# Editing a minibinder against a DUF3846 protein

The target, a DUF3846 domain-containing protein, has just one arginine in the sequence used here. It sits on a helix that runs through the binding site, a charged landmark beside a patch of leucine, isoleucine and threonine.

The target sequence: MKLYEVGCIVKDVQPKNGEKISLEEAQALVDGYVELVHLNDDNILLCDEEGLLKHKPINTLATIQARGLGWKGSYLVGSVLFLKDKEF

The starting binder, 92 residues long: SKVEKAMDRFDKASFKVAKSLINARMSGGKDFDPKKVKKQRKDMLKEFKKAKKLLKSKDLTDDEREELKDYVKEFEEEYLPDLDAAINKFSQ

Modelled complex:
Amino acid sequence: MKLYEVGCIVKDVQPKNGEKISLEEAQALVDGYVELVHLNDDNILLCDEEGLLKHKPINTLATIQARGLGWKGSYLVGSVLFLKDKEF
Amino acid sequence: SKVEKAMDRFDKASFKVAKSLINARMSGGKDFDPKKVKKQRKDMLKEFKKAKKLLKSKDLTDDEREELKDYVKEFEEEYLPDLDAAINKFSQ
């Protein structure tokens, strides 16, 4: 699974236990309460559900990647985690 | 719609730039091809200009026009500078 950070930064991340990331791990990575968005081909993303209210900056690569995977929203903000639906 | 189709073409072109930058980040720069990325950026800007021209169209609804205006502003002010900073970093 890949963590997209603001500034066009991408990192590989691994769950602590097995193939599934826990809610607590996901909340730590996105720095907030998790919103789940479904994408194409069993892809999902997790982001801060309050990111806009907290005025987090636009995540350019995450936005483009999500739209390339079928997301129809305007833009994503803050840190965004991309993974398969079975990994959460 | 014309806006939806123009945005789909732009999304596909920008996705190629994003994919090249992601691969470059994940490989520590090894998978960065400056000539390929330069062409991908040029193609992305071509599709962006086509989408931006739709702001002159009489056929847009008020909602379509406002959404497109916001997207054009964000691309020029946020997305392109971010992409260019990343491209420049790997081109050095």
């Amino acid at each position: 699974m890949k963590l997209y950070e603001v500034g066009c930064i991408v990192k590989d991340v691994q769950p602590k236990n097995g193939e599934k990331i826990s809610l607590e791990e996901a909340q730590a990575l996105v720095d907030g309460y998790v919103e789940l968005v479904h994408l194409n081909d069993d892809n999902i993303l997790l982001c801060d559900e309050e990111g806009l209210l907290k005025h987090k900056p636009i995540n350019t690569l995450a936005t483009i990647q999500a739209r390339g995977l079928g997301w129809k929203g305007s833009y994503l903000v803050g840190s965004v985690l991309f993974l398969k639906d079975k990994e959460f | 719609s014309k806006v939806e189709k123009a945005m789909d073409r732009f999304d596909k072109a920008s996705f190629k730039v994003a994919k090249s930058l992601i691969n470059a980040r994940m490989s520590g720069g090894k998978d960065f091809d400056p000539k390929k990325v330069k062409k991908q950026r040029k193609d992305m800007l071509k599709e962006f200009k086509k989408a931006k021209k739709l702001l002159k169209s009489k056929d847009l609804t008020d909602d379509e026009r406002e959404e497109l205006k916001d997207y054009v502003k964000e691309f020029e002010e946020e997305y392109l500078p971010d992409l260019d900073a990343a491209i420049n970093k790997f081109s050095q």

Helix 1 of the binder pairs D11 with that arginine, target R67, then passes target I64 and L61 to reach the strand carrying target V10. Helix 3 lies against target I58, T60 and C8. From here on, residues belong to the binder unless marked as the target's.

All structures and outcomes here are computed from predicted interfaces, and none is measured. Each trial edits the best design so far, called the incumbent.

1. How would binding shift with F15Y and M26L, both in helix 1? It would probably strengthen greatly. Y15 keeps the ring's contacts with target Q65 and G68, adds target I64, and hydrogen-bonds to target Q65. L26 stays on target V10 while trading target D12 for K2 and K11. Either edit could supply the gain, and both carry forward.

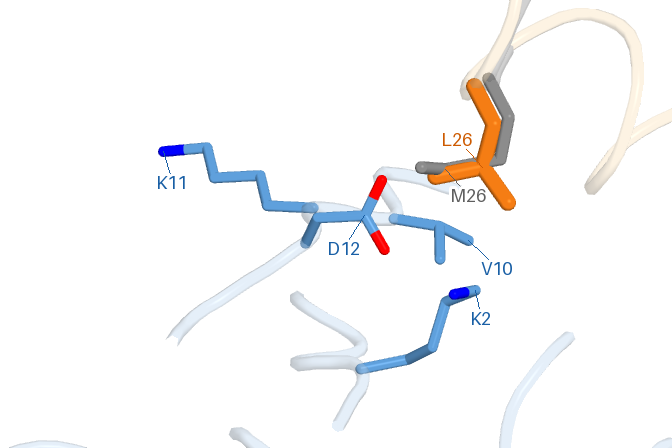
M26L beside target K2, V10, K11 and D12, with the old side chain gray, the new one orange and target residues blue. Each close-up shows one of several predicted models, with close polar atoms joined by dashes; the text follows the consensus of the predictions, so the two can differ.

2. Compared with the incumbent, do D11E in helix 1 and L83S in helix 3 improve binding? No, predicted binding falls sharply. D11 had a salt bridge to target R67, and L83 rested on target T60 and I64, but the variant cannot be placed reliably. Glutamate preserves the charge, so swapping a hydrophobic leucine for a small polar serine seems the likelier cause.

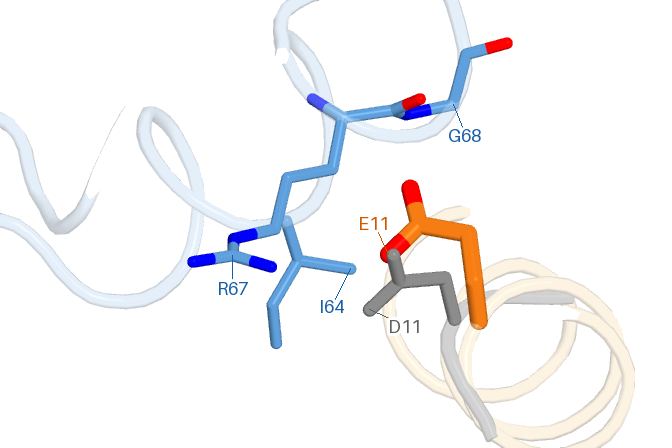
D11E, laid onto the earlier design's pose, near target I64, R67 and G68.

3. Are M7Q and R25M, in helix 1, likely to hurt the interaction? No, it probably stays about the same. Q7 gives up a faint touch on target R67. R25 hydrogen-bonded to the backbone of target C8, whereas M25 lies against target C8, I9, V10 and L61. That packing may offset the lost bond, along with Y15's lost hydrogen bond and L21's lost contact with target L61. The incumbent stays.

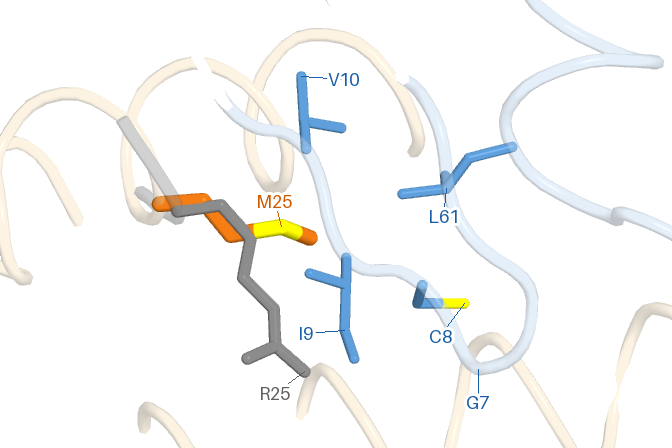
R25M among target C8, I9, V10 and L61.

4. Do D11P and L26F, in helix 1, make a better or a worse binder? A much worse one, by prediction. No dependable pose emerges to show what replaces D11's salt bridge or L26's contacts with target K2, V10 and K11. Proline removes the charge and tends to break helices, while phenylalanine may crowd the strand; either could be responsible.

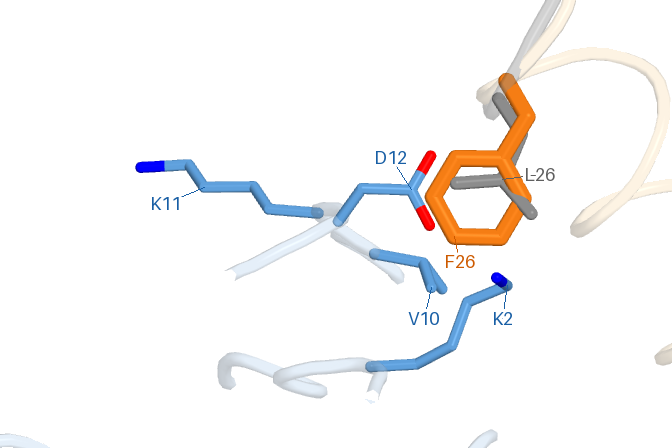
L26F, laid onto the earlier design's pose, beside target K2, V10, K11 and D12.

5. What happens to binding with D11E alone? It probably strengthens. E11 keeps the salt bridge to target R67 but no longer packs against it, and S14 eases off target I64. The longer side chain may let the charges meet more comfortably. D11E carries forward, and its result points to L83S as the problem in trial 2.

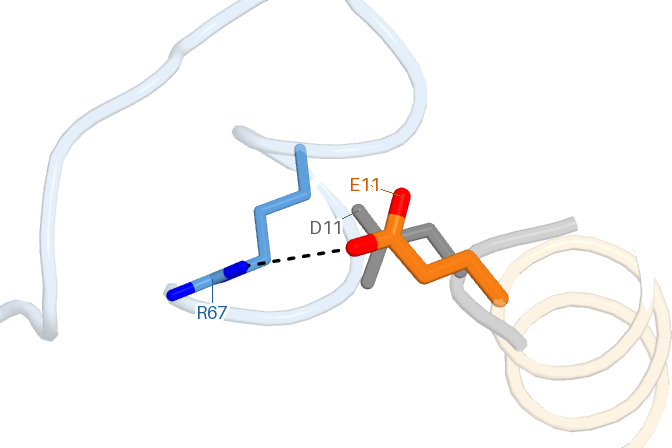
D11E next to target R67.

6. Does a version with R25K in helix 1 and E74N in helix 3 improve on the incumbent? No, modelled binding declines steeply. K25 retains the hydrogen bond to target C8's backbone but leaves target I9. Where E74 leaned on target Y75, the shorter, uncharged N74 only grazes it. L21 and L26 also lose target L61 and K11 respectively, so the damage may be spread over both helices.

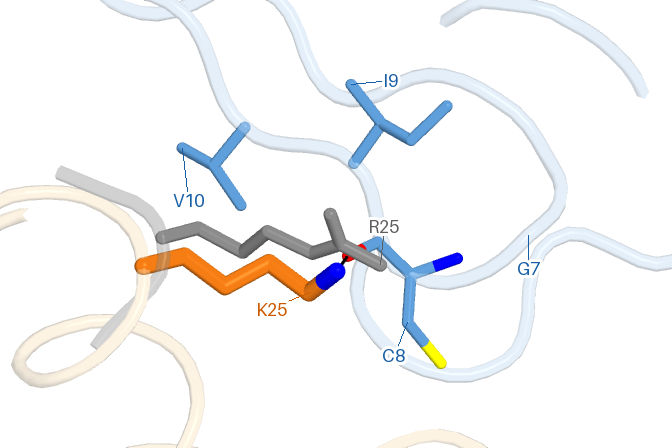
R25K beside target G7, C8, I9 and V10.

7. Would R25H, together with D82S in helix 3, hurt the interaction? Yes, probably severely. The incumbent hydrogen-bonds through both positions, R25 to target C8 and D82 to target T60, while the variant has no trustworthy placement. The shorter replacements may fail to reach those partners, though their effects cannot be separated.

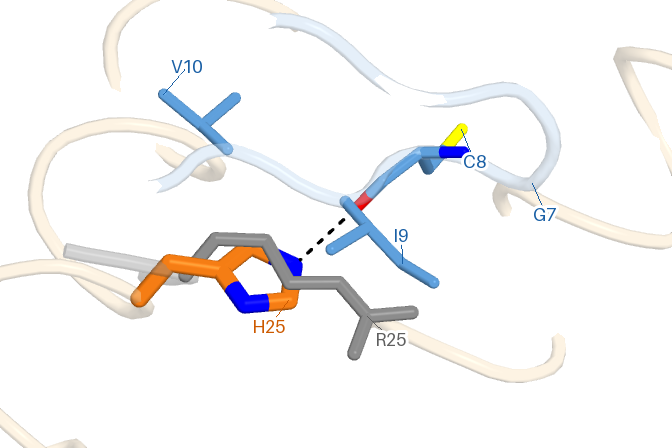
R25H near target G7, C8, I9 and V10.

8. Is the binder better or worse with S14I in helix 1 and A86I in helix 3? Neither; it is predicted to stay comparable. I14 firms up a marginal contact with target I64, and I86 reaches target L61 as well as C8. Other contacts reshuffle, with L21, Y79 and L83 each losing a partner, so the added bulk may just redistribute packing. Neither edit is kept.

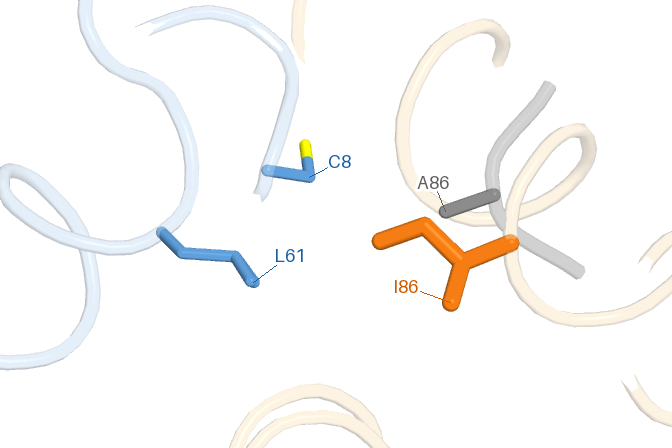
A86I beside target C8 and L61.

9. How would binding shift if the binder took on L83V? It would likely weaken greatly. L83 spans target T60 and I64, and with valine no convincing complex is predicted. Valine is still hydrophobic, but shorter and less suited to a helix. Taken with L83S, this suggests that leucine's reach and shape matter here.

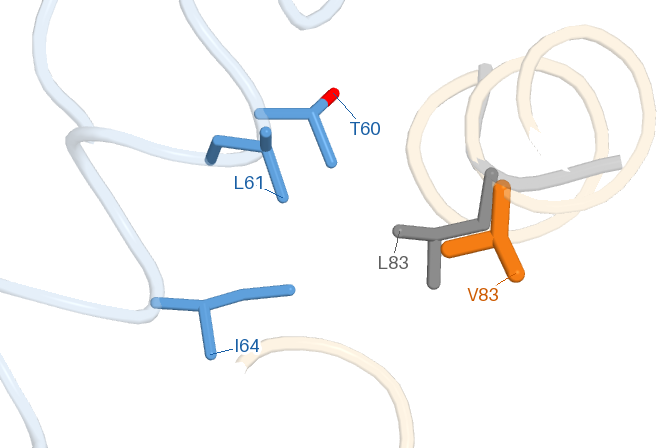
L83V, laid onto the earlier design's pose, near target T60, L61 and I64.

10. Does E66K, in helix 3, improve on the incumbent? No, computed binding is on a par. Neither side chain makes a lasting contact with the target, which is probably why reversing the charge matters so little. E66 stays.

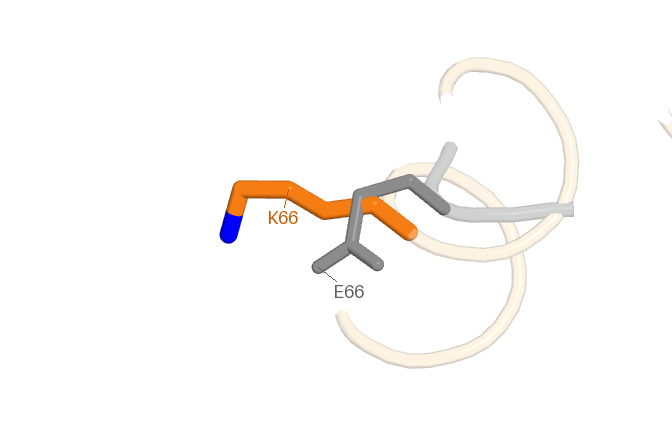
E66K, with no target residue close enough to be drawn.

11. Is A86I on its own likely to hurt? Yes, the predicted loss is large. A86 sits against target C8, and the isoleucine variant finds no reliable pose. Crowding is plausible, yet the same edit was tolerated alongside S14I in trial 8. Its effect seems to depend on context, in a way the contacts do not explain.

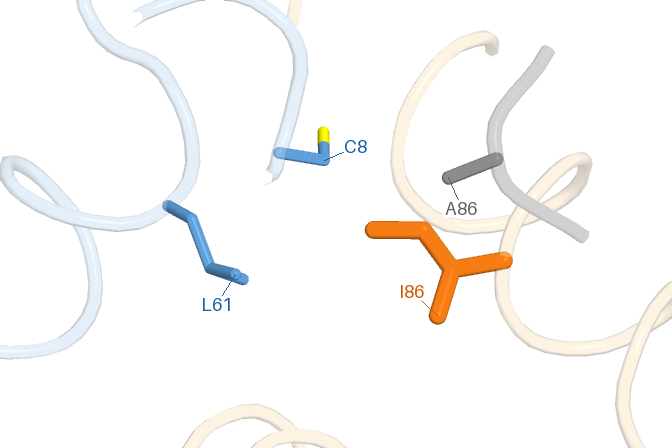
A86I with target C8 and L61.

12. Do R25I in helix 1 and Y79H in helix 3 make a better or a worse binder? A better one, according to the prediction. I25 trades the backbone hydrogen bond for nonpolar contact with target C8 and V10. H79 keeps tyrosine's contacts with target I58 and T60, adds target T63, and hydrogen-bonds to target T60. These gains may outweigh the loss of E11's salt bridge and Y15's hydrogen bond. Both edits carry forward, with their shares of the gain unknown.

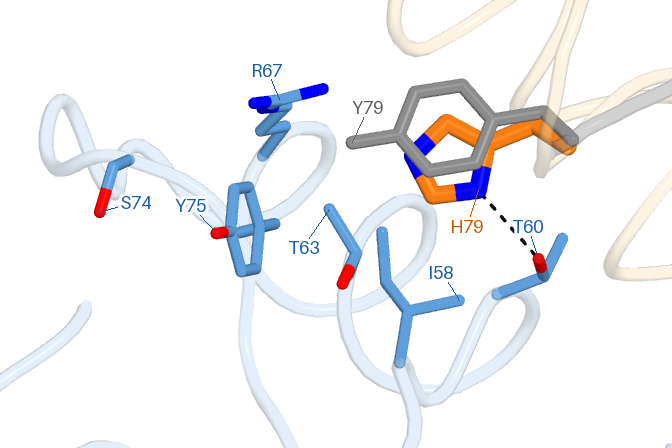
Y79H among target I58, T60, T63, R67 and Y75.

13. What would K19Q in helix 1 and E78Q in helix 3 do to binding? It would probably not shift. K19 only brushed target Q65, and Q19 hydrogen-bonds to it. Q78 rests on target I58 as E78 did, but E74 and H79 both slip off that residue, perhaps cancelling the new bond's benefit. The incumbent stands.

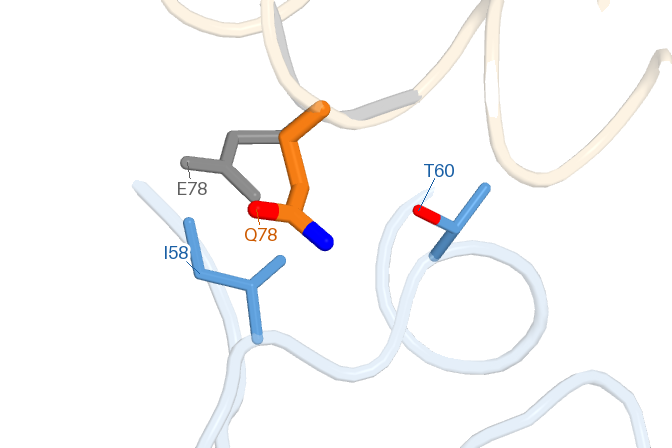
E78Q beside target I58 and T60.

14. Does the H79S and A86V version bind better than the incumbent? No, it is expected to bind about as well. S79 gives up histidine's packing and hydrogen bond and just skims target T60, while V86 keeps alanine's contact with target C8. The contacts do not explain why so much can be lost at no clear cost. Neither edit is kept.

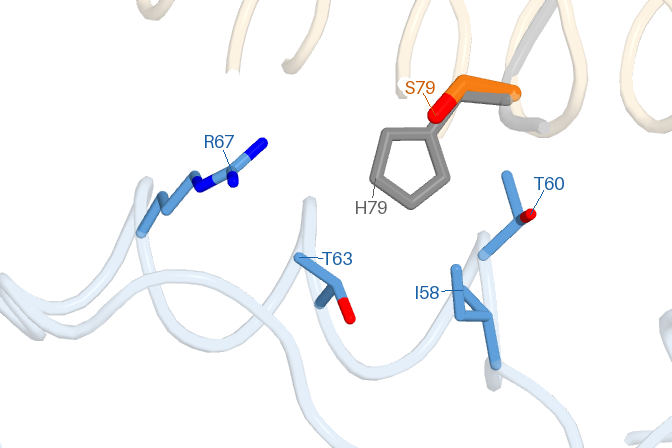
H79S near target I58, T60, T63 and R67.

15. Is K19Q likely to hurt when paired with F90L in helix 3? No, the pair is predicted to help. Q19 again hydrogen-bonds to target Q65, while I25 loosens from target C8 and V10. Position 90 has no consistent target contact before or after, so any effect there is probably indirect. K19Q brought no net gain with its previous partner and cannot take sole credit. Both edits carry forward.

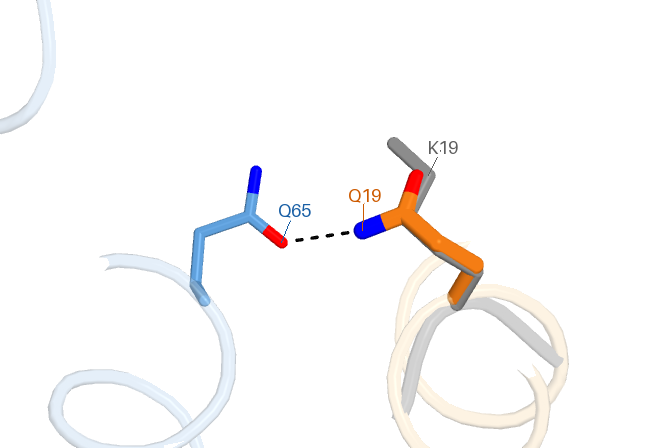
K19Q next to target Q65.

16. Does D82H make the binder better or worse? Neither; modelled binding stays comparable. Like aspartate, histidine sits against target T60 and hydrogen-bonds to it, suggesting that this contact matters more than the negative charge. D82 stays.

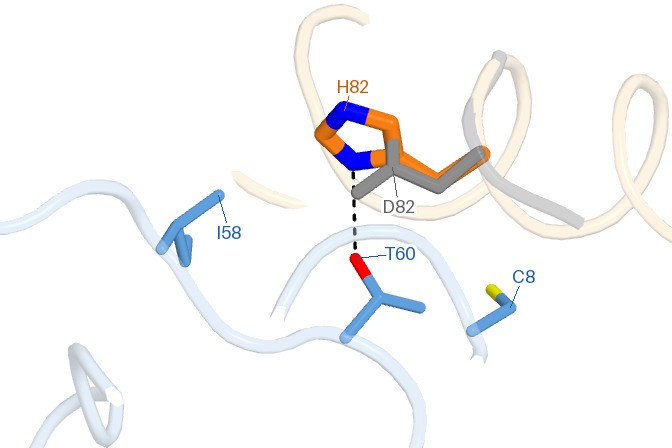
D82H beside target C8, I58 and T60.

17. How would binding respond to A18M in helix 1 and E74R in helix 3? It would likely weaken. M18 extends alanine's contact with target I64 to target L61 and Q65. In the incumbent, E74 now forms a salt bridge with target R67; R74 keeps the packing on target I58 and Y75 but loses that bridge. E11 regains its own bridge, and Y15 replaces Q19 in bonding to target Q65. A positive charge near the target's arginine is a plausible cause, though methionine's bulk may contribute.

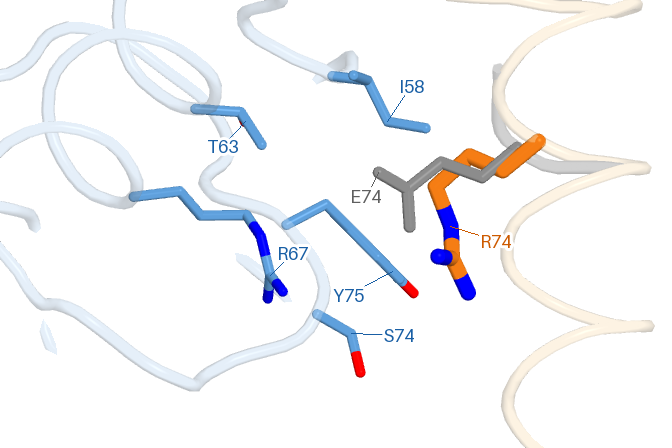
E74R among target I58, T63, R67 and Y75.

18. Do I25V and D82Y improve on the incumbent? No, predicted binding drops heavily. V25, like I25, makes only glancing contact with target C8 and V10. Y82 exchanges the hydrogen bond to target T60 for bonds to the backbone of target G7 and C8, while E74 and H79 lose target I58. The large ring may displace helix 3, although neither edit is tested alone.

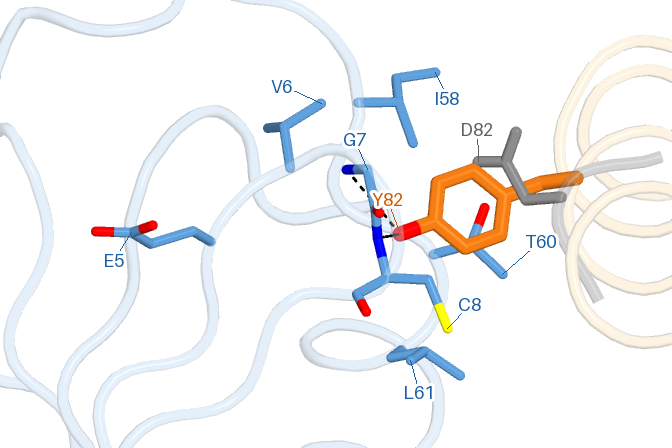
D82Y near target G7, C8, I58, T60 and L61.

The best design overall comes from trial 15 and carries D11E, F15Y, K19Q, R25I, M26L, Y79H and F90L. Its interface is modelled with confidence, and it is predicted to bind far better than the starting design.

The final sequence: SKVEKAMDRFEKASYKVAQSLINAILSGGKDFDPKKVKKQRKDMLKEFKKAKKLLKSKDLTDDEREELKDYVKEFEEEHLPDLDAAINKLSQ

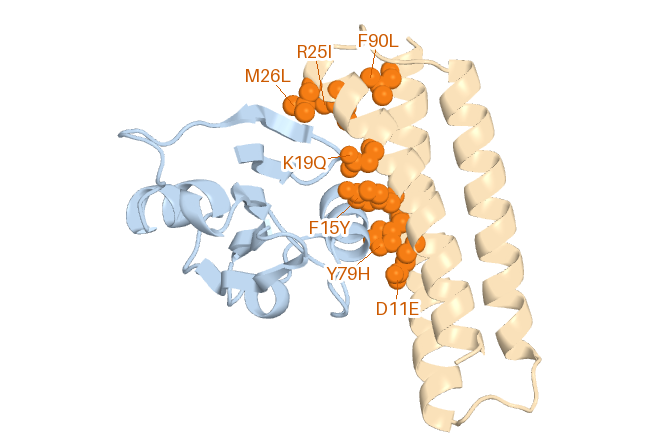
The whole final complex, with the target pale blue, the binder pale orange and side chains that differ from the start as orange spheres.

What does this target want from a binder? Along helix 1, the predictions favor acidic side chains facing the target's positive ones: D8 by target K72, and glutamate over aspartate at position 11, by target R67. Y15 and Q19 meet target Q65, A18 sits on target I64, and the hydrophobic I22 and L26 cover the strands around target V10. Position 25 can do without arginine, as designs with isoleucine or methionine show. Several of these residues arrive in pairs, so their individual worth is uncertain.

Along helix 3, the predictions favor leucine at 83 against target T60 and I64, and a side chain at 82 that hydrogen-bonds to target T60, either aspartate or histidine. They also lean toward glutamate at 74, near target R67 and Y75, and a small residue at 86. Histidine suits position 79 but does not appear essential.

The clearest things to avoid are shortening L83 and introducing isoleucine at 86 on its own. Paired edits also argue against proline in helix 1, lysine or histidine at 25, asparagine or arginine at 74, and serine or tyrosine at 82. Extra contacts from a larger side chain do not by themselves bring better predicted binding.